Nanobody edits against hydrogenase maturation factor HypA

The target was hydrogenase maturation factor HypA from a Candidatus Melainabacteria bacterium.

Target sequence: MHEATIAQSILNIVTDRLKSVGVAACALSVEIVLGEFRNVDPESLSFAFDSMKDFCPATSNCRLDINVINASALCSENAHNYRPVAELAYRCPACDGGIAKMVHGEELDVVNLIIEVADEEKKHARIAG

Starting nanobody, numbered sequentially: QVQLQESGGGLVQAGGSLRLSCAASGSVDSLDEMGWYRQAPGKEREQVAGIRSDGSTNYADSVKGRFTISRDNDTVYLQMNSLKPEDTAVYYCAAEVILYTRIPLRIIYWGQGTQVTVSS

Predicted starting complex, target first:
């Protein structure tokens, strides 16, 4: 499943950064930027992530935050930078030109990670959590 | 690595006051923000107040006007006035370090927690 492969890649990035901290740590949240024209359904991605994060205790409470961003493109007639929308048949509102080049809208990037460092004395009291 | 020690919790009557303290030790030169969170039974942990290295503060709406956060070097204080039974919770000190790498990393260190109980 496309979204499941992406979810695993995000979790791999999270776990690699947790290892680099050098002490026991847990992830609280990871933020991604997702372009609105990147063929990825945010709800399906969140579901896959939530299903897979429990396989590692350090990620089991991690929240995936998806920041969907607007597409932008250069028009074919005058290179105007505009947001292509279906209501205008993806055409430039200034000149009615089509898309010459997508500038934004196909992103899929991890942009923030928040972790907490485990307190060794408190960790045993929270094993079930 | 940063270690946090809270003190000042306890039992108090509604309308009363408490002052919480949190002393940070270890790698404290890199701290960006310190603050207080609380967690009541069956509820999510929520931020109560924060203070950044530039001195700017923020407060949860539920405590605004009643609670005051302050910082003296590596110690942060929470003055809690006009306490209500709804303020009953375990209060946690938190310290944040931000590493500006390719993917920014925010590391949160937690204290052990101190119980605040407000009786009616």
């Amino acid at each position: 499943m496309h979204e499941a492969t992406i979810a695993q890649s995000i979790l791999n990035i999270v776990t690699d950064r947790l290892k680099s901290v050098g002490v026991a740590a847990c992830a609280l949240s990871v933020e991604i930027v997702l372009g609105e024209f990147r063929n990825v359904d945010p709800e399906s991605l969140s579901f896959a992530f939530d299903s897979m994060k429990d396989f590692c205790p350090a990620t089991s409470n991690c929240r995936l935050d998806i920041n969907v961003i607007n597409a932008s493109a250069l028009c074919s007639e005058n290179a105007h930078n505009y947001r292509p929308v279906a209501e205008l048949a993806y055409r430039c509102p200034a000149c009615d030109g089509g898309i010459a080049k997508m500038v934004h809208g196909e992103e899929l990037d991890v942009v923030n990670l928040i972790i907490e460092v485990a307190d060794e004395e408190k960790k045993h009291a929270r094993i079930a959590g | 690595q940063v270690q946090l020690q809270e003190s000042g919790g306890g039992l108090v009557q509604a309308g009363g006051s408490l002052r919480l303290s949190c002393a940070a030790s270890g790698s404290v030169d890199s701290l960006d923000e310190m603050g207080w969170y609380r967690q009541a039974p069956g509820k999510e942990r929520e931020q109560v107040a924060g203070i950044r290295s530039d001195g700017s503060t923020n407060y949860a709406d539920s405590v605004k006007g009643r609670f005051t956060i302050s910082r003296d070097n590596d110690t942060v204080y929470l003055q809690m006035n006009s306490l209500k039974p709804e303020d009953t919770a375990v209060y946690y000190c938190a310290a944040e370090v931000i590493l500006y790498t390719r993917i920014p990393l925010r590391i949160i260190y937690w204290g052990q927690g101190t119980q605040v109980t407000v009786s009616s």

All structures and outcomes are computed predictions that have not been tested experimentally.

1. The edits I103V/I107E were predicted to diminish binding sharply relative to the starting nanobody, the initial template. In CDR3, I103 had touched target V110 and N112 and hydrogen-bonded through its backbone to target R17, while I107 lay against target I115. The variant could not be placed reliably, perhaps because glutamate brought charge to a nonpolar contact.

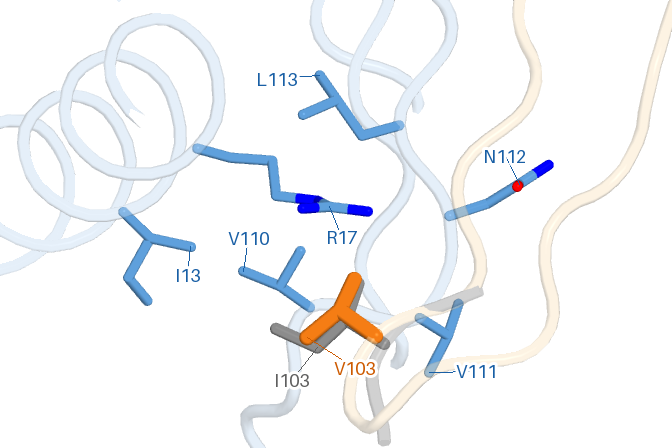
I103V near target R17, V110 and N112, with the old side chain gray, the new orange and target residues blue. The close-ups each come from a single predicted structure, whose polar contacts are dashed; some don't hold up in repeat predictions, and the text doesn't count them.

2. L105A/I107T scored far below the template. Binder L105 had rested against target R17, L113 and I115, with binder I107 also meeting I115. No dependable arrangement emerged, plausibly because the smaller side chains covered too little of this largely hydrophobic patch.

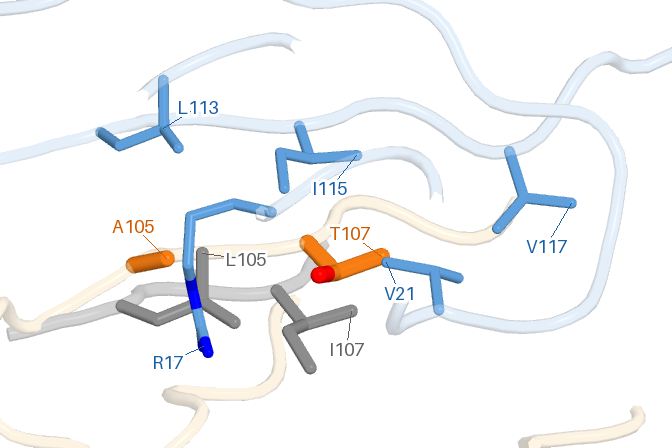
L105A/I107T beside target R17, V21, L113, I115 and V117.

3. P104I/L105I was expected to help and became the template. Binder I104 kept proline's backbone hydrogen bond to target L113 and added one to V111, probably using the amide hydrogen that proline lacks. Binder I105 still touched target R17 and I115, but no longer L113. Elsewhere, binder I107 reached target V21 and binder W110 gained a backbone bond to target V117, while binder T101 and I103 lost their hydrogen bonds to R17. This round alone could not apportion the benefit.

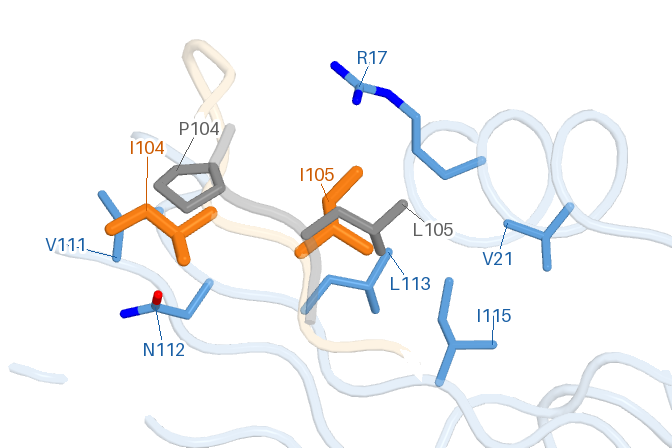
P104I/L105I among target R17, V111, L113 and I115.

4. T101G scored above the template and was carried forward. This CDR3 threonine had only grazed target R17, and glycine made no lasting contact. Greater backbone freedom may have let the loop settle, although the contacts did not explain the gain.

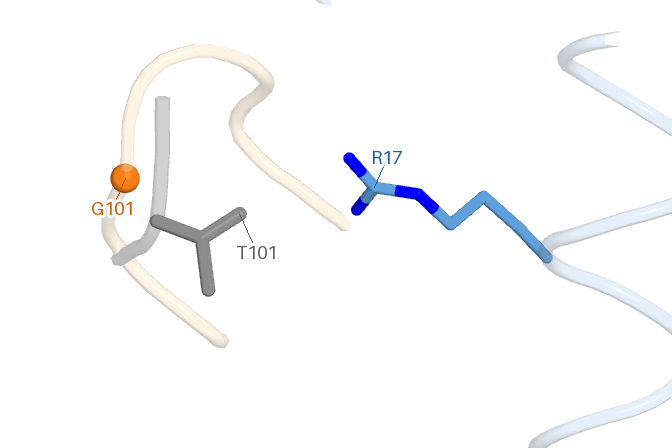
T101G near target R17.

5. L31I/Y100R was predicted to boost binding, and both edits entered the template. Neither binder position, in CDR1 and CDR3 respectively, engaged the target consistently before or after, so the source of the improvement was unclear.

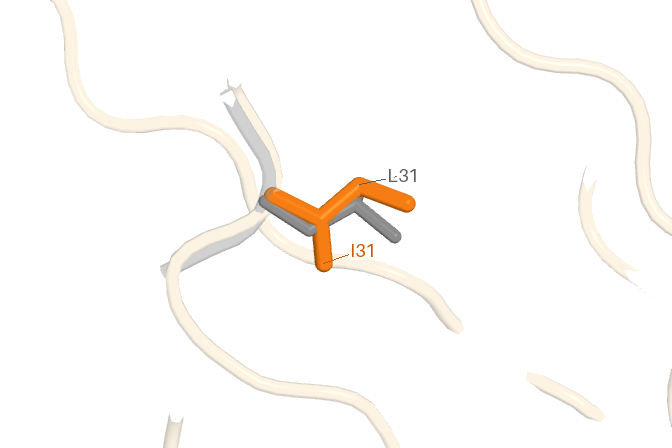
L31I, with no target residue close enough to show.

6. I104Y/I105A was expected to hurt greatly. Binder I104 had bonded to the backbone of target V111 and L113, and binder I105 had covered target R17 and I115. The modelled complex became uncertain. As in round 2, alanine may have removed needed packing, though the bulky tyrosine could also have contributed.

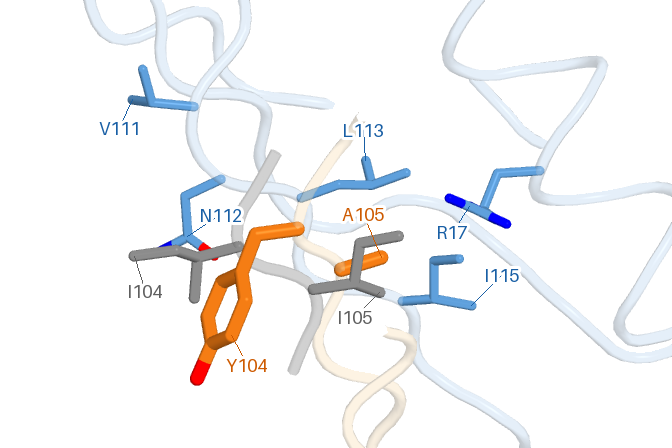
I104Y/I105A with target R17, V111, L113 and I115.

7. I104V/I105N scored below the template. Binder V104 preserved the backbone bonds to target V111 and L113. Binder N105 touched and hydrogen-bonded to target R17 but lost target I115, suggesting that a polar bond was a poor exchange for hydrophobic contact here.

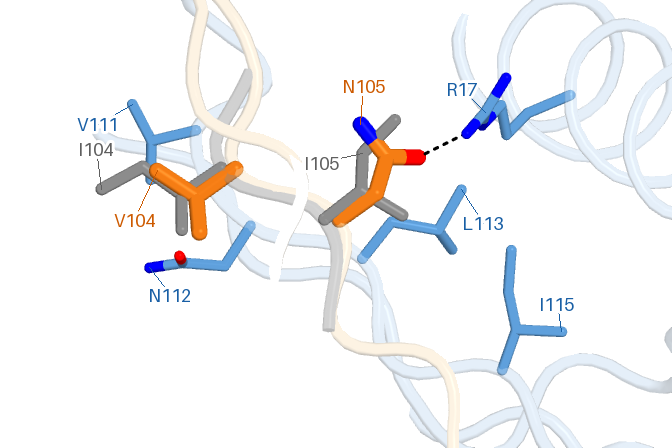
I104V/I105N with target R17, V111, L113 and I115.

8. S30A left predicted binding essentially unchanged and was not kept. Neither serine nor alanine at this CDR1 position made a persistent target contact, so the hydroxyl appeared dispensable.

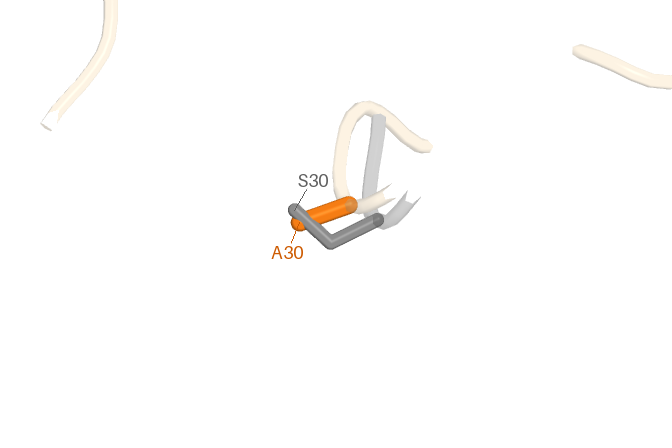
S30A, with no target residue within drawing range.

9. For I107S/I108Y, predicted binding diminished steeply. Binder I107 had spanned target V21 and I115, whereas serine merely brushed I115. Binder Y108 retained the backbone bonds to target I115 and V117 and added contact with I114. In the framework, Q112 gained contact with target K122, but W110 lost its hydrogen bond to target E116. Lost hydrophobic coverage at position 107 was a likely cause, though it was not isolated.

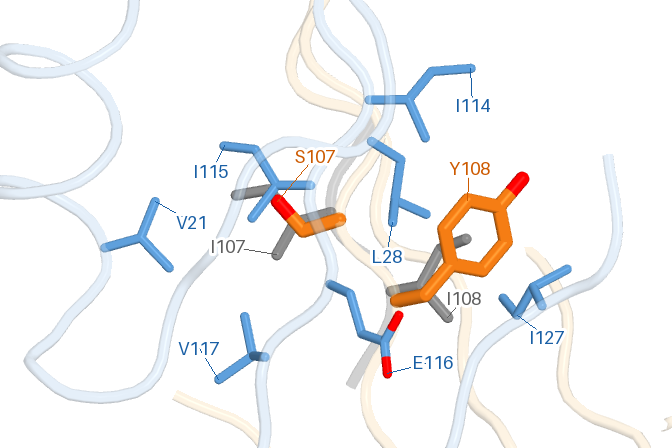
I107S/I108Y near target V21, I114, I115, E116 and V117.

10. The reversion I104P was expected to hurt, so the template kept isoleucine. Proline held the backbone bond to target L113 but gave up the one to V111. This single edit supported the reading of round 3: binder position 104 probably benefited from a free backbone NH.

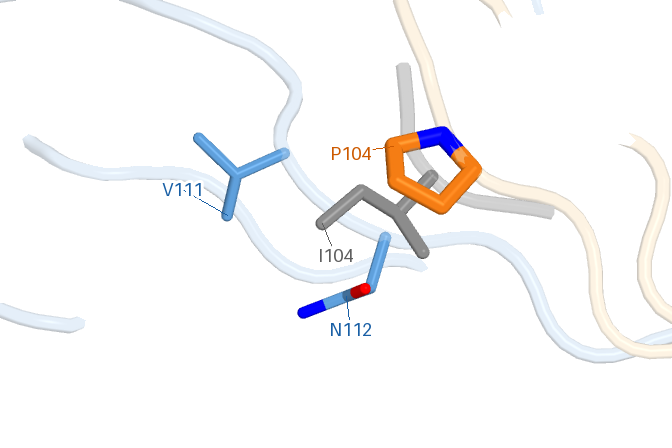
I104P beside target V111 and N112.

11. I103L/I108K scored far below the template. Binder L103 added target R17 and V111 to the existing contacts with V110 and N112, and binder K108 maintained the backbone bonds to target I115 and V117. No lost contact explained the drop, although lysine's charge may have been unfavorable beside the target's largely hydrophobic strand.

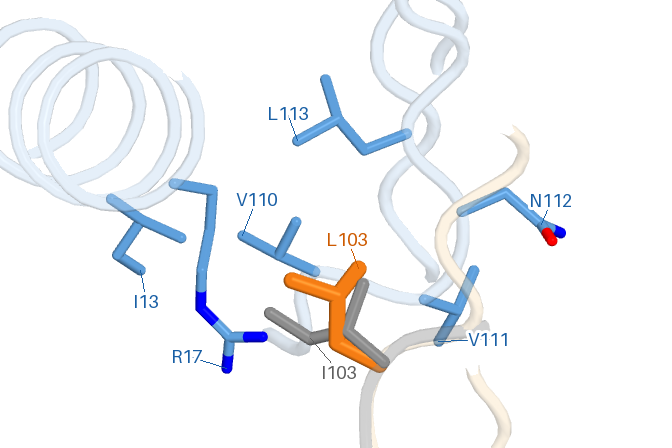
I103L among target R17, V110, V111 and N112.

12. R52T, in CDR2, was expected neither to help nor to hurt and was not adopted. Neither residue had a stable target contact. Binder Q1 lost its hydrogen bond to the backbone of target V21, apparently at little cost.

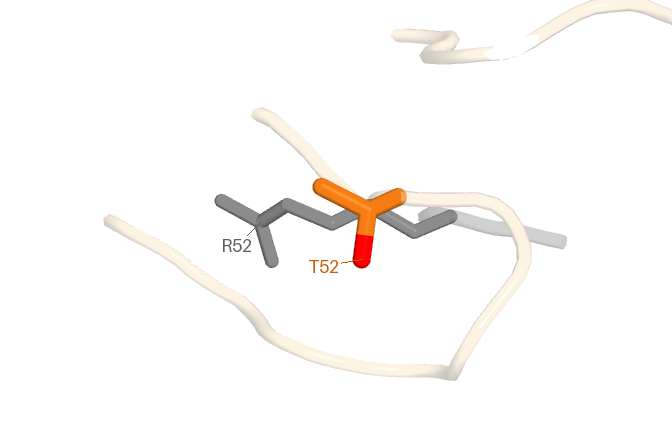
R52T, with no target residue near enough to appear.

13. V28T/D29S scored about level with the template, which was retained. Both CDR1 positions lacked sustained target contacts before and after, which may explain why changing their polarity and charge mattered little.

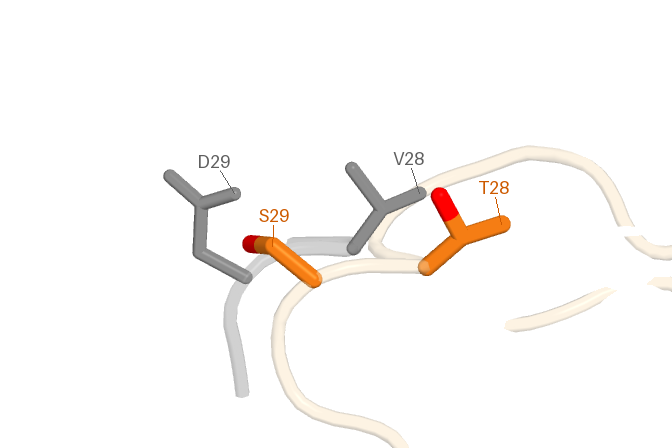
V28T/D29S, with no target residue in range.

14. I103Y/Y109L was predicted to diminish binding severely. Binder I103 had lain against target V110 and N112, and binder Y109 against target V117. The variant had no trustworthy placement. A ring may have crowded position 103, or leucine may have covered V117 less well, but these possibilities could not be separated.

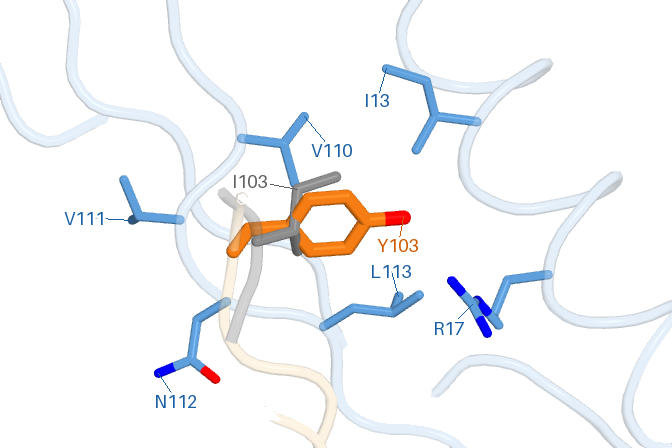
I103Y near target I13, R17, V110 and N112.

15. R106H/Y109K was expected to hurt. Binder H106 kept the backbone bonds to target L113 and I115 and gained contact with I114. Binder K109 still touched target V117, reached D119 and hydrogen-bonded to the A118 backbone. However, the nanobody shifted, and its Q1 and I107 both lost their contacts with target V21, which may have outweighed the additions.

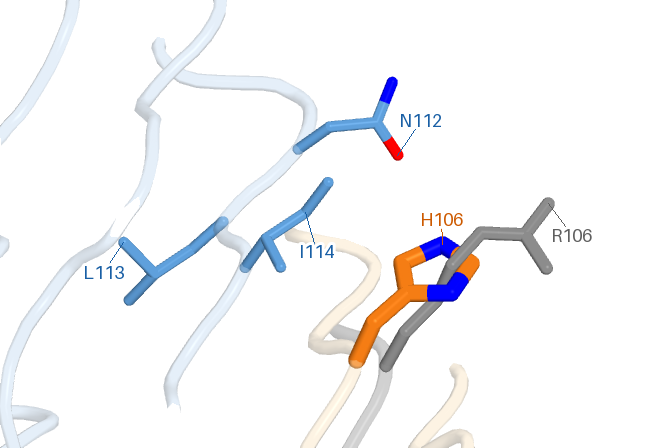
R106H beside target N112, L113 and I114.

16. With I108L/Y109K, the design scored far below the template. Binder L108 preserved the backbone bonds to target I115 and V117 and added contacts with I114 and I127, while binder K109 remained against V117. The contacts offered no clear cause. As in round 15, charged lysine may have suited that valine less well than an aromatic ring did.

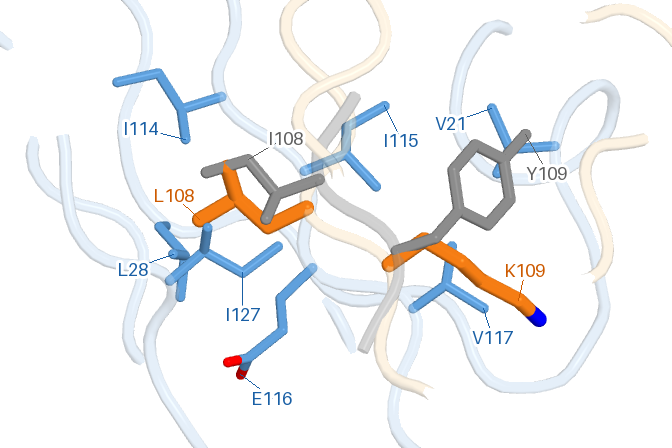
I108L/Y109K with target I114, I115, V117 and I127.

17. R106E/I108P was expected to hurt substantially. Binder R106 had paired with the backbone of target L113 and I115, and binder I108 with that of target I115 and V117. No reliable complex was predicted. Proline cannot donate a backbone hydrogen bond and probably interrupted this pairing, though the charge reversal may also have mattered.

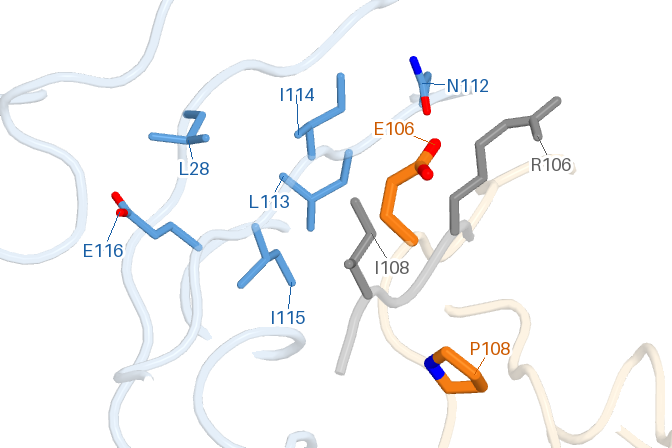
R106E/I108P along target L113, I114, I115 and E116.

18. V28T alone made no appreciable difference to predicted binding and was left out. As in round 13, neither side chain at this CDR1 position held a contact with the target.

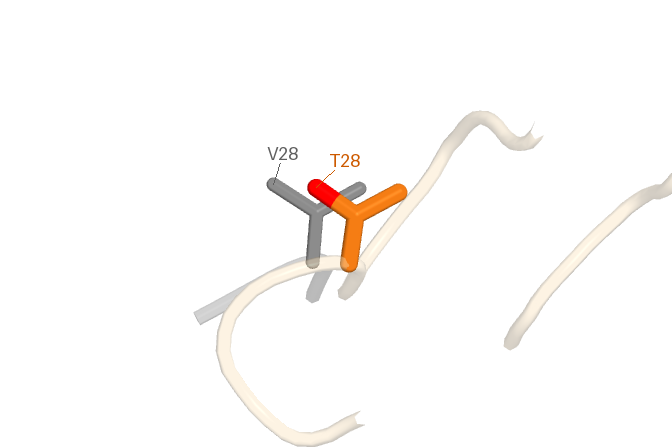
V28T, with no target residue close enough to draw.

The best design was the template from round 5, carrying L31I/Y100R/T101G/P104I/L105I. It scored far above the starting nanobody, and its interface was predicted with moderate confidence.

Final sequence: QVQLQESGGGLVQAGGSLRLSCAASGSVDSIDEMGWYRQAPGKEREQVAGIRSDGSTNYADSVKGRFTISRDNDTVYLQMNSLKPEDTAVYYCAAEVILRGRIIIRIIYWGQGTQVTVSS

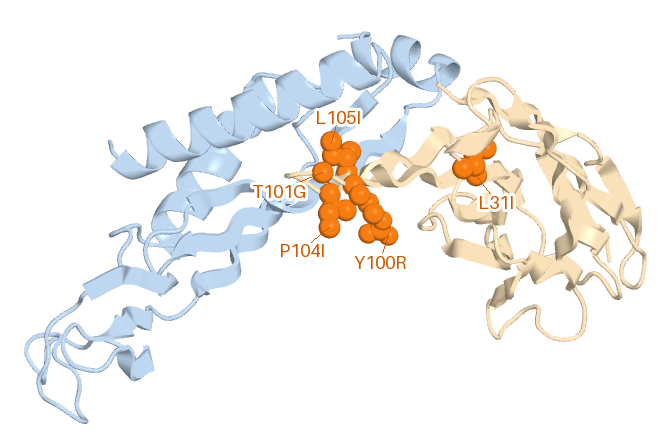
The final complex, with HypA pale blue, the nanobody pale orange and side chains that differ from the start as orange spheres.

Overall, the predictions favored a CDR3 running alongside the target strand from V110 to V117, joined by backbone hydrogen bonds at binder positions 104, 106 and 108. Isoleucine was preferred to proline at 104, probably for its amide hydrogen. Largely hydrophobic side chains flanked this pairing: binder I103 met target V110 and N112, binder I105 and I107 bridged target I115 to the helix residues R17 and V21 respectively, and binder Y109 covered target V117. Framework W110 lay against target E116 and hydrogen-bonded to it. Glycine was favored over threonine at binder position 101 despite making no lasting contact.

The predictions disfavored designs with proline at binder position 104 or 108, small or polar residues at 105 or 107, lysine at 108 or 109, or the tested replacements of I103. Except for proline at 104, these cautions came from paired edits, so individual blame remained uncertain. Extra contacts alone were a poor guide, since several variants gained them and still scored below the template.